Client: What does the starting design look like, and how does it sit?

Consultant: It is a 72-residue minibinder against an allene oxide cyclase barrel-like domain-containing protein from Comamonadaceae. Every structure and outcome here is computed, with nothing measured in a lab.

Client: These are the sequences.

Target, possibly a single domain: MADPLNVQATMVPKEQIKLDFKDGSGHFVLMVRREGTAAGTGLLDGTQIVEFGRHDIIPGVAGDPSGYLVATKGEGNVAYIKWTVRAIFLPGKDGKPELNDNGFWEVVSGTGTFKGLKGAGTLHIKSANPTDRIFILDGQLASQ

Starting binder: DENMTLAELVRETLNLARETERLGAKKGIFMGDAIWKVYDLADEALAKNDKEIARKALREVRKYLREVKAAQ

In silico complex, binder last:
Amino acid sequence: MADPLNVQATMVPKEQIKLDFKDGSGHFVLMVRREGTAAGTGLLDGTQIVEFGRHDIIPGVAGDPSGYLVATKGEGNVAYIKWTVRAIFLPGKDGKPELNDNGFWEVVSGTGTFKGLKGAGTLHIKSANPTDRIFILDGQLASQ
Amino acid sequence: DENMTLAELVRETLNLARETERLGAKKGIFMGDAIWKVYDLADEALAKNDKEIARKALREVRKYLREVKAAQ
Repeated sequence: MADPLNVQATMVPKEQIKLDFKDGSGHFVLMVRREGTAAGTGLLDGTQIVEFGRHDIIPGVAGDPSGYLVATKGEGNVAYIKWTVRAIFLPGKDGKPELNDNGFWEVVSGTGTFKGLKGAGTLHIKSANPTDRIFILDGQLASQ
Repeated sequence: DENMTLAELVRETLNLARETERLGAKKGIFMGDAIWKVYDLADEALAKNDKEIARKALREVRKYLREVKAAQ
């Protein structure tokens, strides 16, 4: 039986490696590991979340971020989730570009209590501050 | 839509895409492929500075939202 998932996590960077293109475009690829805690409703509520992200972005123009989320609920209970978004920049309130990251997520696999977990849904990523991101997941999860 | 700027058209499209996705998720309807095409159109509209592409994206997402709202 599928269960609704509606969680968000504020994701704080812990490690990163950045490729800056030297062609004048400002294009970068940021490989980042972020950590946070999911809060909301559904099977992932209360899990510790690690993002392994590849943020391929031309600031103010476009981008195609993607990566993984690893959700852990105690020892041995892990869900592996893949995600992808389209980064779309629009004029913001003060004329600065506003980043709009929208796309989807899908469960790849799980261990322990998450063994056999399936699921998919939508992902929205927004900024909490210059470095921290809020990952907002909506969708459905099924343990069978 | 006639008087909307490119940015306004794209912003409305993105808002409706998120609403469509959230409502679909609540109903167990996953429209990822359809919504991803809407994102492709929005990105193309901005890249080409083309309001007609943005209007197409908005029409598509409005259609998908109506379909999700009508679903049991």

Consultant: The binder lays two helices across the target's strands. On helix 1, V10 and R11 meet target L90, R11 pairs with target E98, L14 rests on target I88 and N100, and R18 lies against target N102 and H124. On helix 2, W36 covers target T84 through R86 and F104, while D40 and D43 form salt bridges with target R86.

Client: What happens with L14Y/D43R?

Consultant: Predicted affinity rises sharply, making this candidate the running best. Y14 keeps leucine's contact with target I88 and adds hydrogen bonds involving target N102 and the R86 backbone. R43 gives up the salt bridge to R86 but pairs with target D64, bonds to the G63 backbone and lies along R86 and I88. Longer, polar side chains plausibly reach more partners, despite the like charge beside R86, though neither edit can be credited alone.

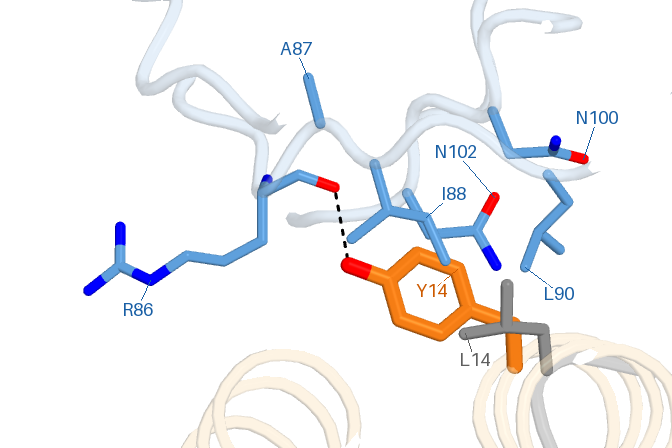
L14Y near target R86, I88 and N102, with the old side chain gray, the new one orange and target residues blue. Each close-up shows one of several predicted models, with close polar atoms joined by dashes; some don't hold up in repeat predictions, and the text doesn't count them.

Client: With those carried forward, what about D40Q/R43E?

Consultant: Predicted affinity falls steeply. Neutral Q40 has no lasting contact where aspartate pairs with target R86. E43 bridges to R86 instead, but loses target D64 and G63, and binder Y14 loses hydrogen bonds too. Relocating the salt bridge apparently cannot cover those losses.

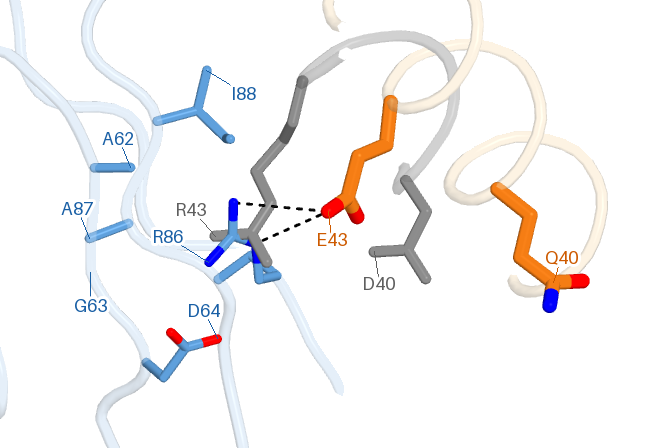
D40Q and R43E with target G63, D64 and R86.

Client: And R18F/R43K?

Consultant: This brings a large fall in predicted affinity. F18 spreads over target T122 through H124 but cannot keep arginine's salt bridge to target D138. K43 still pairs with target D64, yet loses the G63 bond and the contact with R86 and I88. Charge alone may not replace arginine's broad, hydrogen-bonding tip.

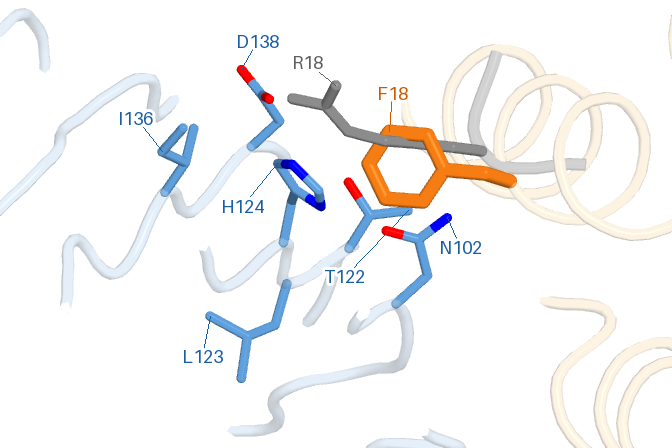
R18F beside target N102, T122, H124 and D138.

Client: How does Y14A/G32V fare?

Consultant: Predicted affinity falls a long way. A14 only grazes target N100, giving up tyrosine's hydrogen bonds and its hold on target I88. V32 settles against target F104, which glycine hardly reaches, but that seems small compensation for the missing ring.

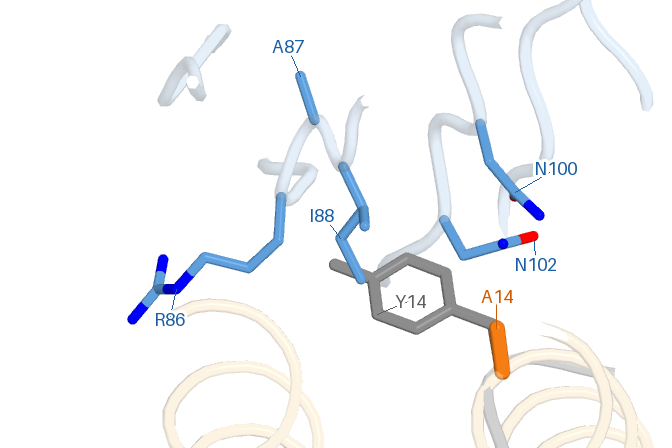
Y14A near target R86, I88, N100 and N102.

Client: What does Y14F/R18S do?

Consultant: It makes predicted affinity fall markedly. F14 still leans on target I88 but loses the bonds to R86 and N102. Short S18 skims target N102, leaving H124 and D138 behind. Either loss could be responsible.

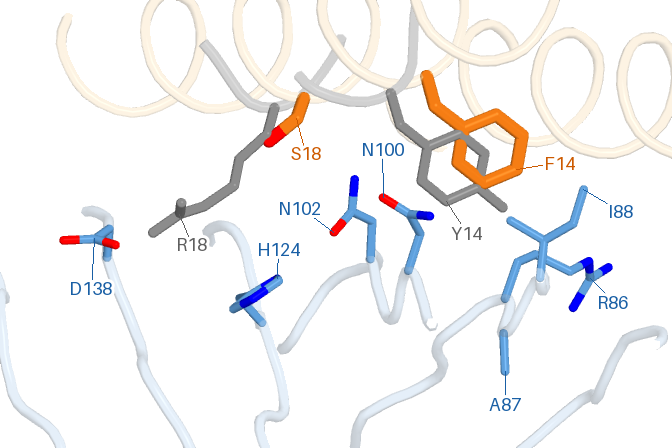
Y14F and R18S with target I88, N102, H124 and D138.

Client: Suppose the pair is Y14A/K26E?

Consultant: Again predicted affinity falls heavily. A14 holds no stable contact, and binder R18 loses its bridge to target D138. Position 26 only brushes target Q140 with either charge, so removing tyrosine is the likelier cause.

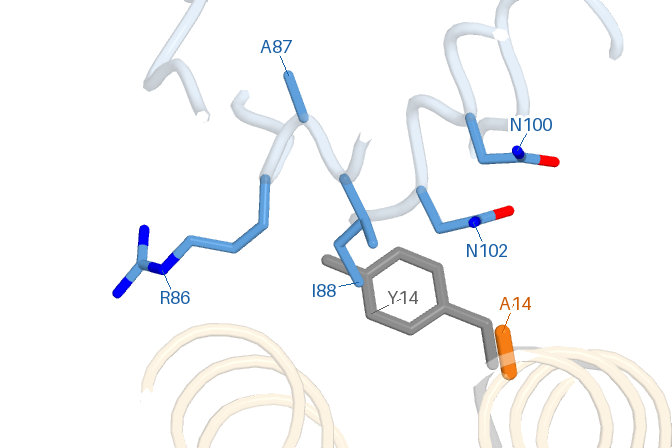
Y14A among target R86, I88 and N102.

Client: What about Y14R/R18H?

Consultant: The fall in predicted affinity is large. R14 scarcely meets target N100 and N102, and H18 keeps only a faint contact with N102. Length and polarity evidently do not reproduce tyrosine's fit against target I88, while histidine lacks arginine's reach.

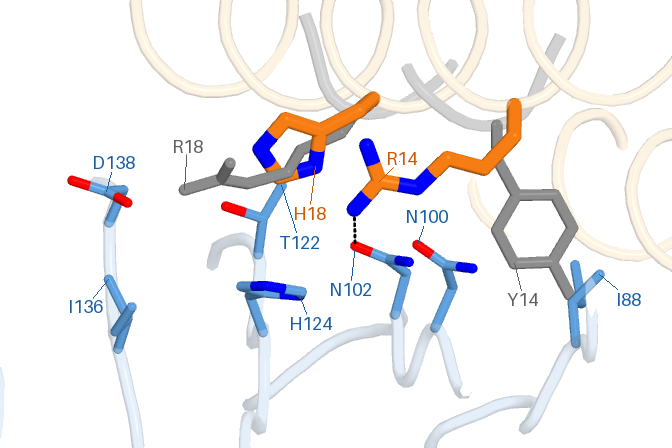
Y14R and R18H near target I88, N102, H124 and D138.

Client: And Y14F/K26Y?

Consultant: Predicted affinity falls substantially. F14 retains target I88 and N102 but loses the hydrogen bond to the R86 backbone, while Y26 gains a bond through its backbone to target Q140. That points to the hydroxyl of Y14 as important, although the second edit prevents a clean test.

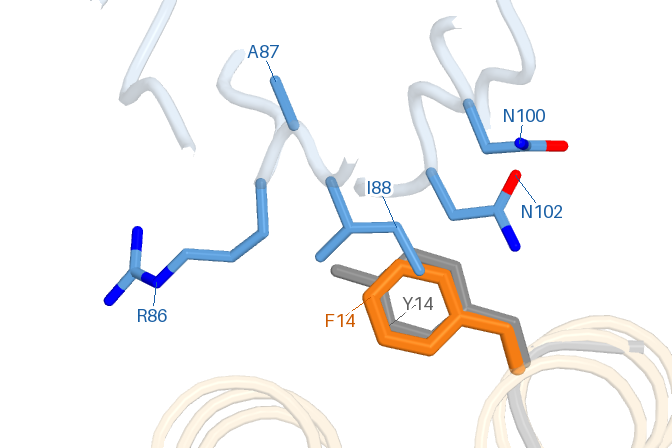
Y14F beside target R86, I88 and N102.

Client: Where does K26R/L46A land?

Consultant: Predicted affinity falls far below the running best. R26 stays as marginal at target Q140 as lysine. A46 largely gives up leucine's hydrophobic contact with target I88 and L90. Binder Y14 and R18 also lose polar contacts, suggesting that the disturbance spreads to helix 1.

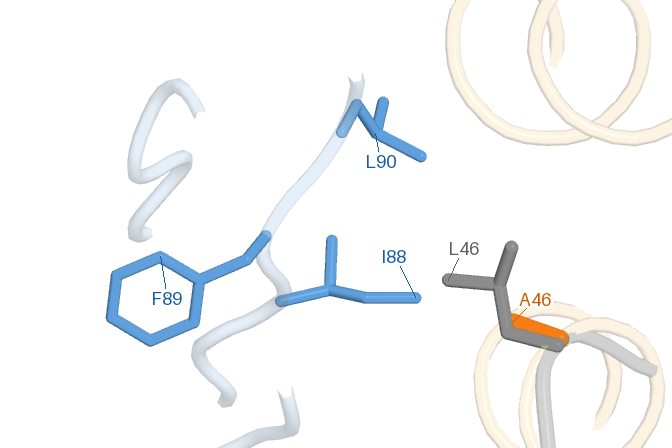
L46A facing target I88, F89 and L90.

Client: What comes of R18F/R22A?

Consultant: A steep fall in predicted affinity. In the running best, both arginines form salt bridges with target D138. F18 lies across target N102 and T122 through H124, while A22 just grazes T122. Leaving that aspartate without either partner probably outweighs the ring's added contact.

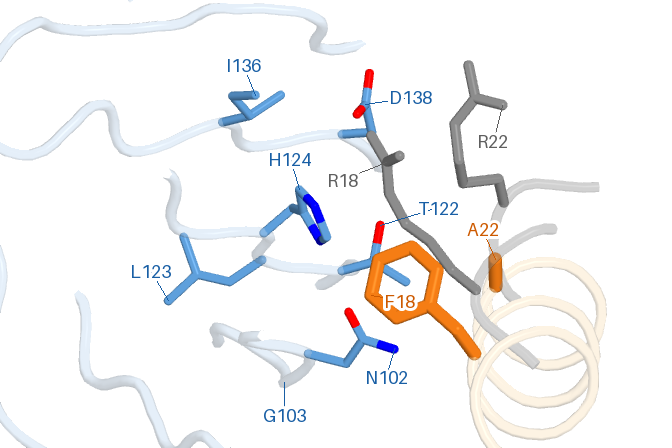
R18F and R22A around target T122, H124 and D138.

Client: How about R22K/D40N?

Consultant: Predicted affinity falls sharply. K22 still touches target D138 but forms no salt bridge, and N40 offers target R86 a neutral hydrogen bond in place of a charge pair. Both edits look mild, yet each removes a salt bridge.

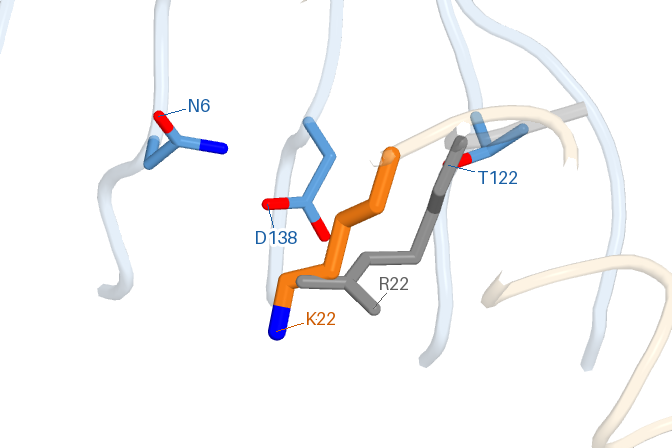
R22K next to target T122 and D138.

Client: And E21D/D40L?

Consultant: Predicted affinity falls greatly, and no reliable binding arrangement emerges, so the new contacts are unknown. Aspartate shortens a side chain that rests on target F104 and T122, and leucine cannot pair with target R86. Either could plausibly unsettle the complex.

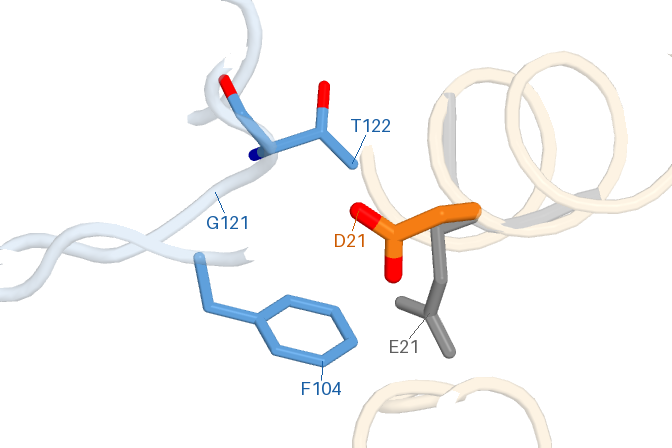
E21D, laid onto the earlier design's pose, near target F104, G121 and T122.

Client: What is the result of Y14Q/E60L?

Consultant: There is a pronounced fall in predicted affinity. Q14 touches target N100 and bonds to N102 but loses I88 and the R86 backbone. Position 60, on helix 3, has no persistent target contact either way. Glutamine's polarity seems a poor substitute for a hydroxyl-bearing ring.

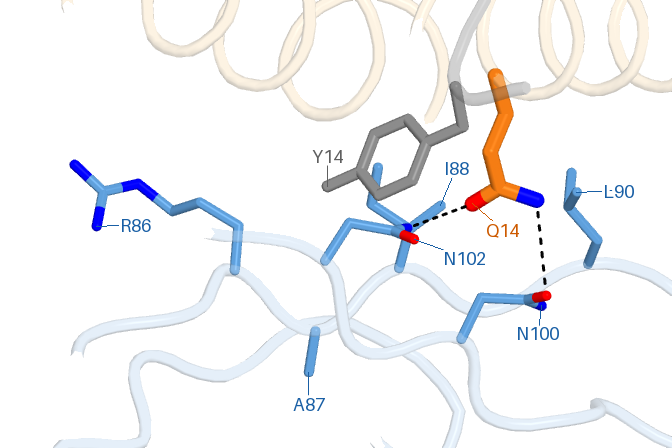
Y14Q with target R86, I88, N100 and N102.

Client: What about R11M/R22Q?

Consultant: Predicted affinity falls considerably. M11 preserves contact with target L90 but loses the E98 salt bridge and the bond to the P91 backbone. Q22 hydrogen-bonds to target D138 without a charge. Both acidic sites appear to prefer arginine, though their shares cannot be separated.

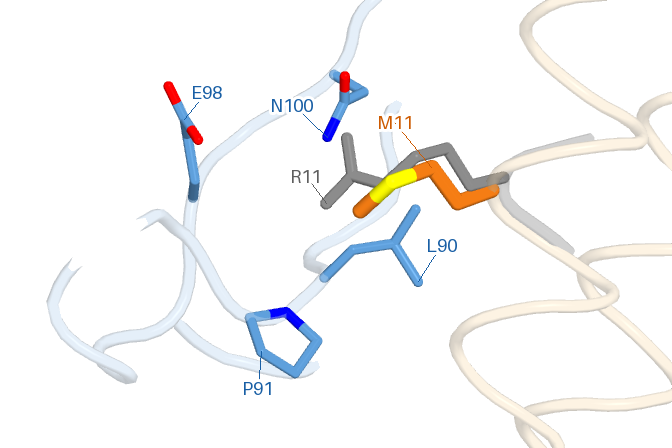
R11M near target L90, P91 and E98.

Client: How does R18N/A25P turn out?

Consultant: Predicted affinity takes a large fall. N18 loses target H124 and D138, and P25 loses alanine's contact with target G139 and its backbone bond to Q140. Proline may distort the helix, which would fit binder R22 also losing its salt bridge.

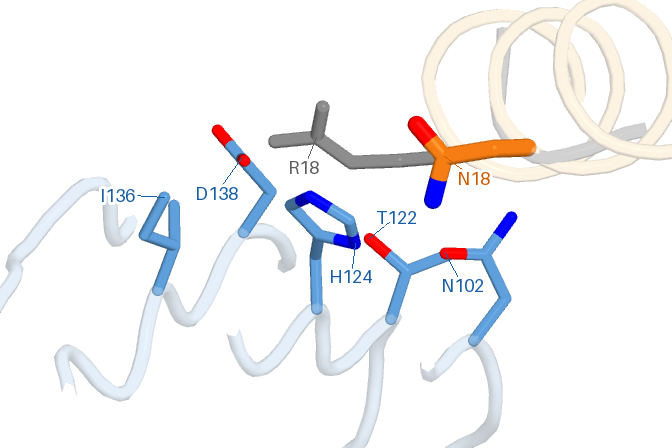
R18N beside target N102, H124 and D138.

Client: And R11A/L46I?

Consultant: Predicted affinity falls clearly, though less steeply. A11 loses target E98 and P91 and hardly reaches L90. I46 keeps target I88 but leaves L90. Stripping arginine's polar contacts while uncovering that leucine is a plausible explanation.

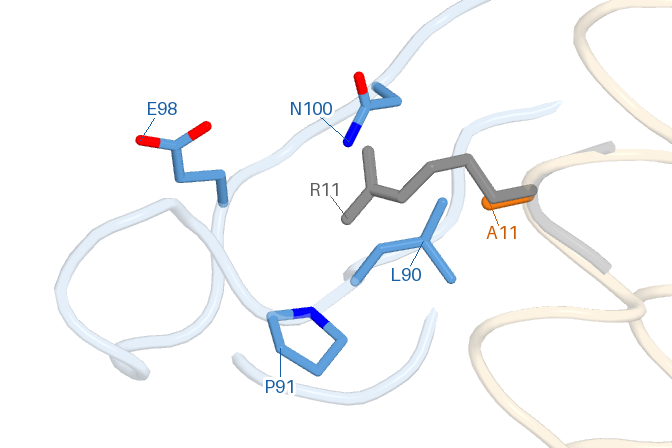
R11A with target L90, P91 and E98.

Client: What happens with R18Y/L46H?

Consultant: Predicted affinity rises clearly, and this candidate becomes the running best. Y18 rests on target T122 and H124, giving up N102 and the D138 salt bridge. H46 keeps target I88 but not L90, and binder A25 gains contact with D138. Tyrosine may suit this partly polar surface, with binder R22 still beside D138, but the contacts do not really explain the gain or assign it to one edit.

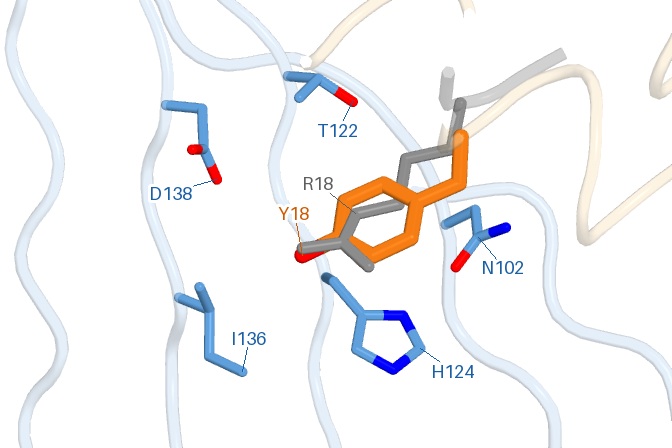
R18Y near target N102, T122, H124 and D138.

Client: On that new background, what does K26R/R43E do?

Consultant: Predicted affinity falls sharply. R26 now bridges to target D138 and bonds through its backbone to Q140. E43 pairs with target R86 but loses D64, I88 and the backbone bonds to G63 and A87. As in the earlier R43E candidate, one salt bridge seems not to replace arginine's network.

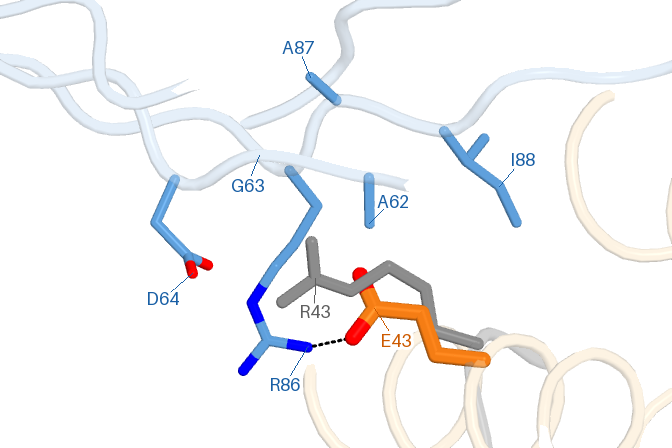
R43E among target G63, D64, R86, A87 and I88.

Client: Which design is best overall?

Consultant: The one carrying L14Y/R18Y/D43R/L46H. Its predicted affinity is far above the starting design's, and its interface is modelled with confidence.

Its sequence is: DENMTLAELVRETYNLAYETERLGAKKGIFMGDAIWKVYDLAREAHAKNDKEIARKALREVRKYLREVKAAQ

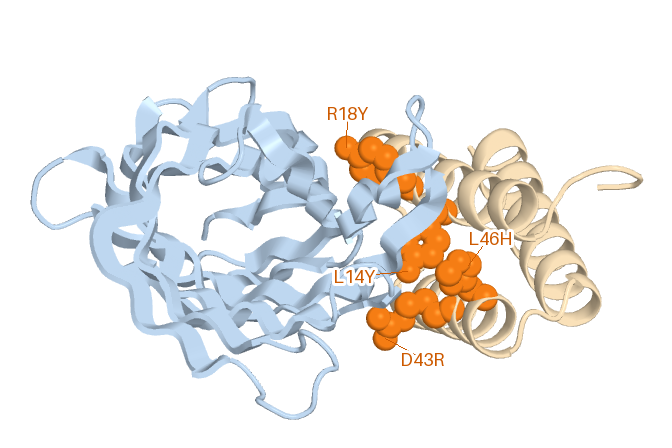
The whole final complex, with the target pale blue, the binder pale orange and side chains that differ from the start as orange spheres.

Client: So what does this target want from a binder?

Consultant: The predictions favor side chains that both lie against its strands and make polar contacts. That means tyrosine at binder position 14, covering target I88 and bonding to the R86 backbone, and arginine at 43, reaching target D64 and nearby backbone. They also favor binder R11 by target E98, R22 by target D138 and D40 by target R86. Y18 over target T122 and H124 does well together with H46 on target I88. Binder V10, F30, W36 and Y39 supply hydrophobic and aromatic contact, but are never varied.

They disfavor replacing Y14, even with phenylalanine, putting an acid at 43, shrinking 18 or 46 to a small residue, placing proline at 25, and neutralizing 11, 22 or 40. Since every edit comes paired with another, these preferences are inferences, firmest for Y14 and R43.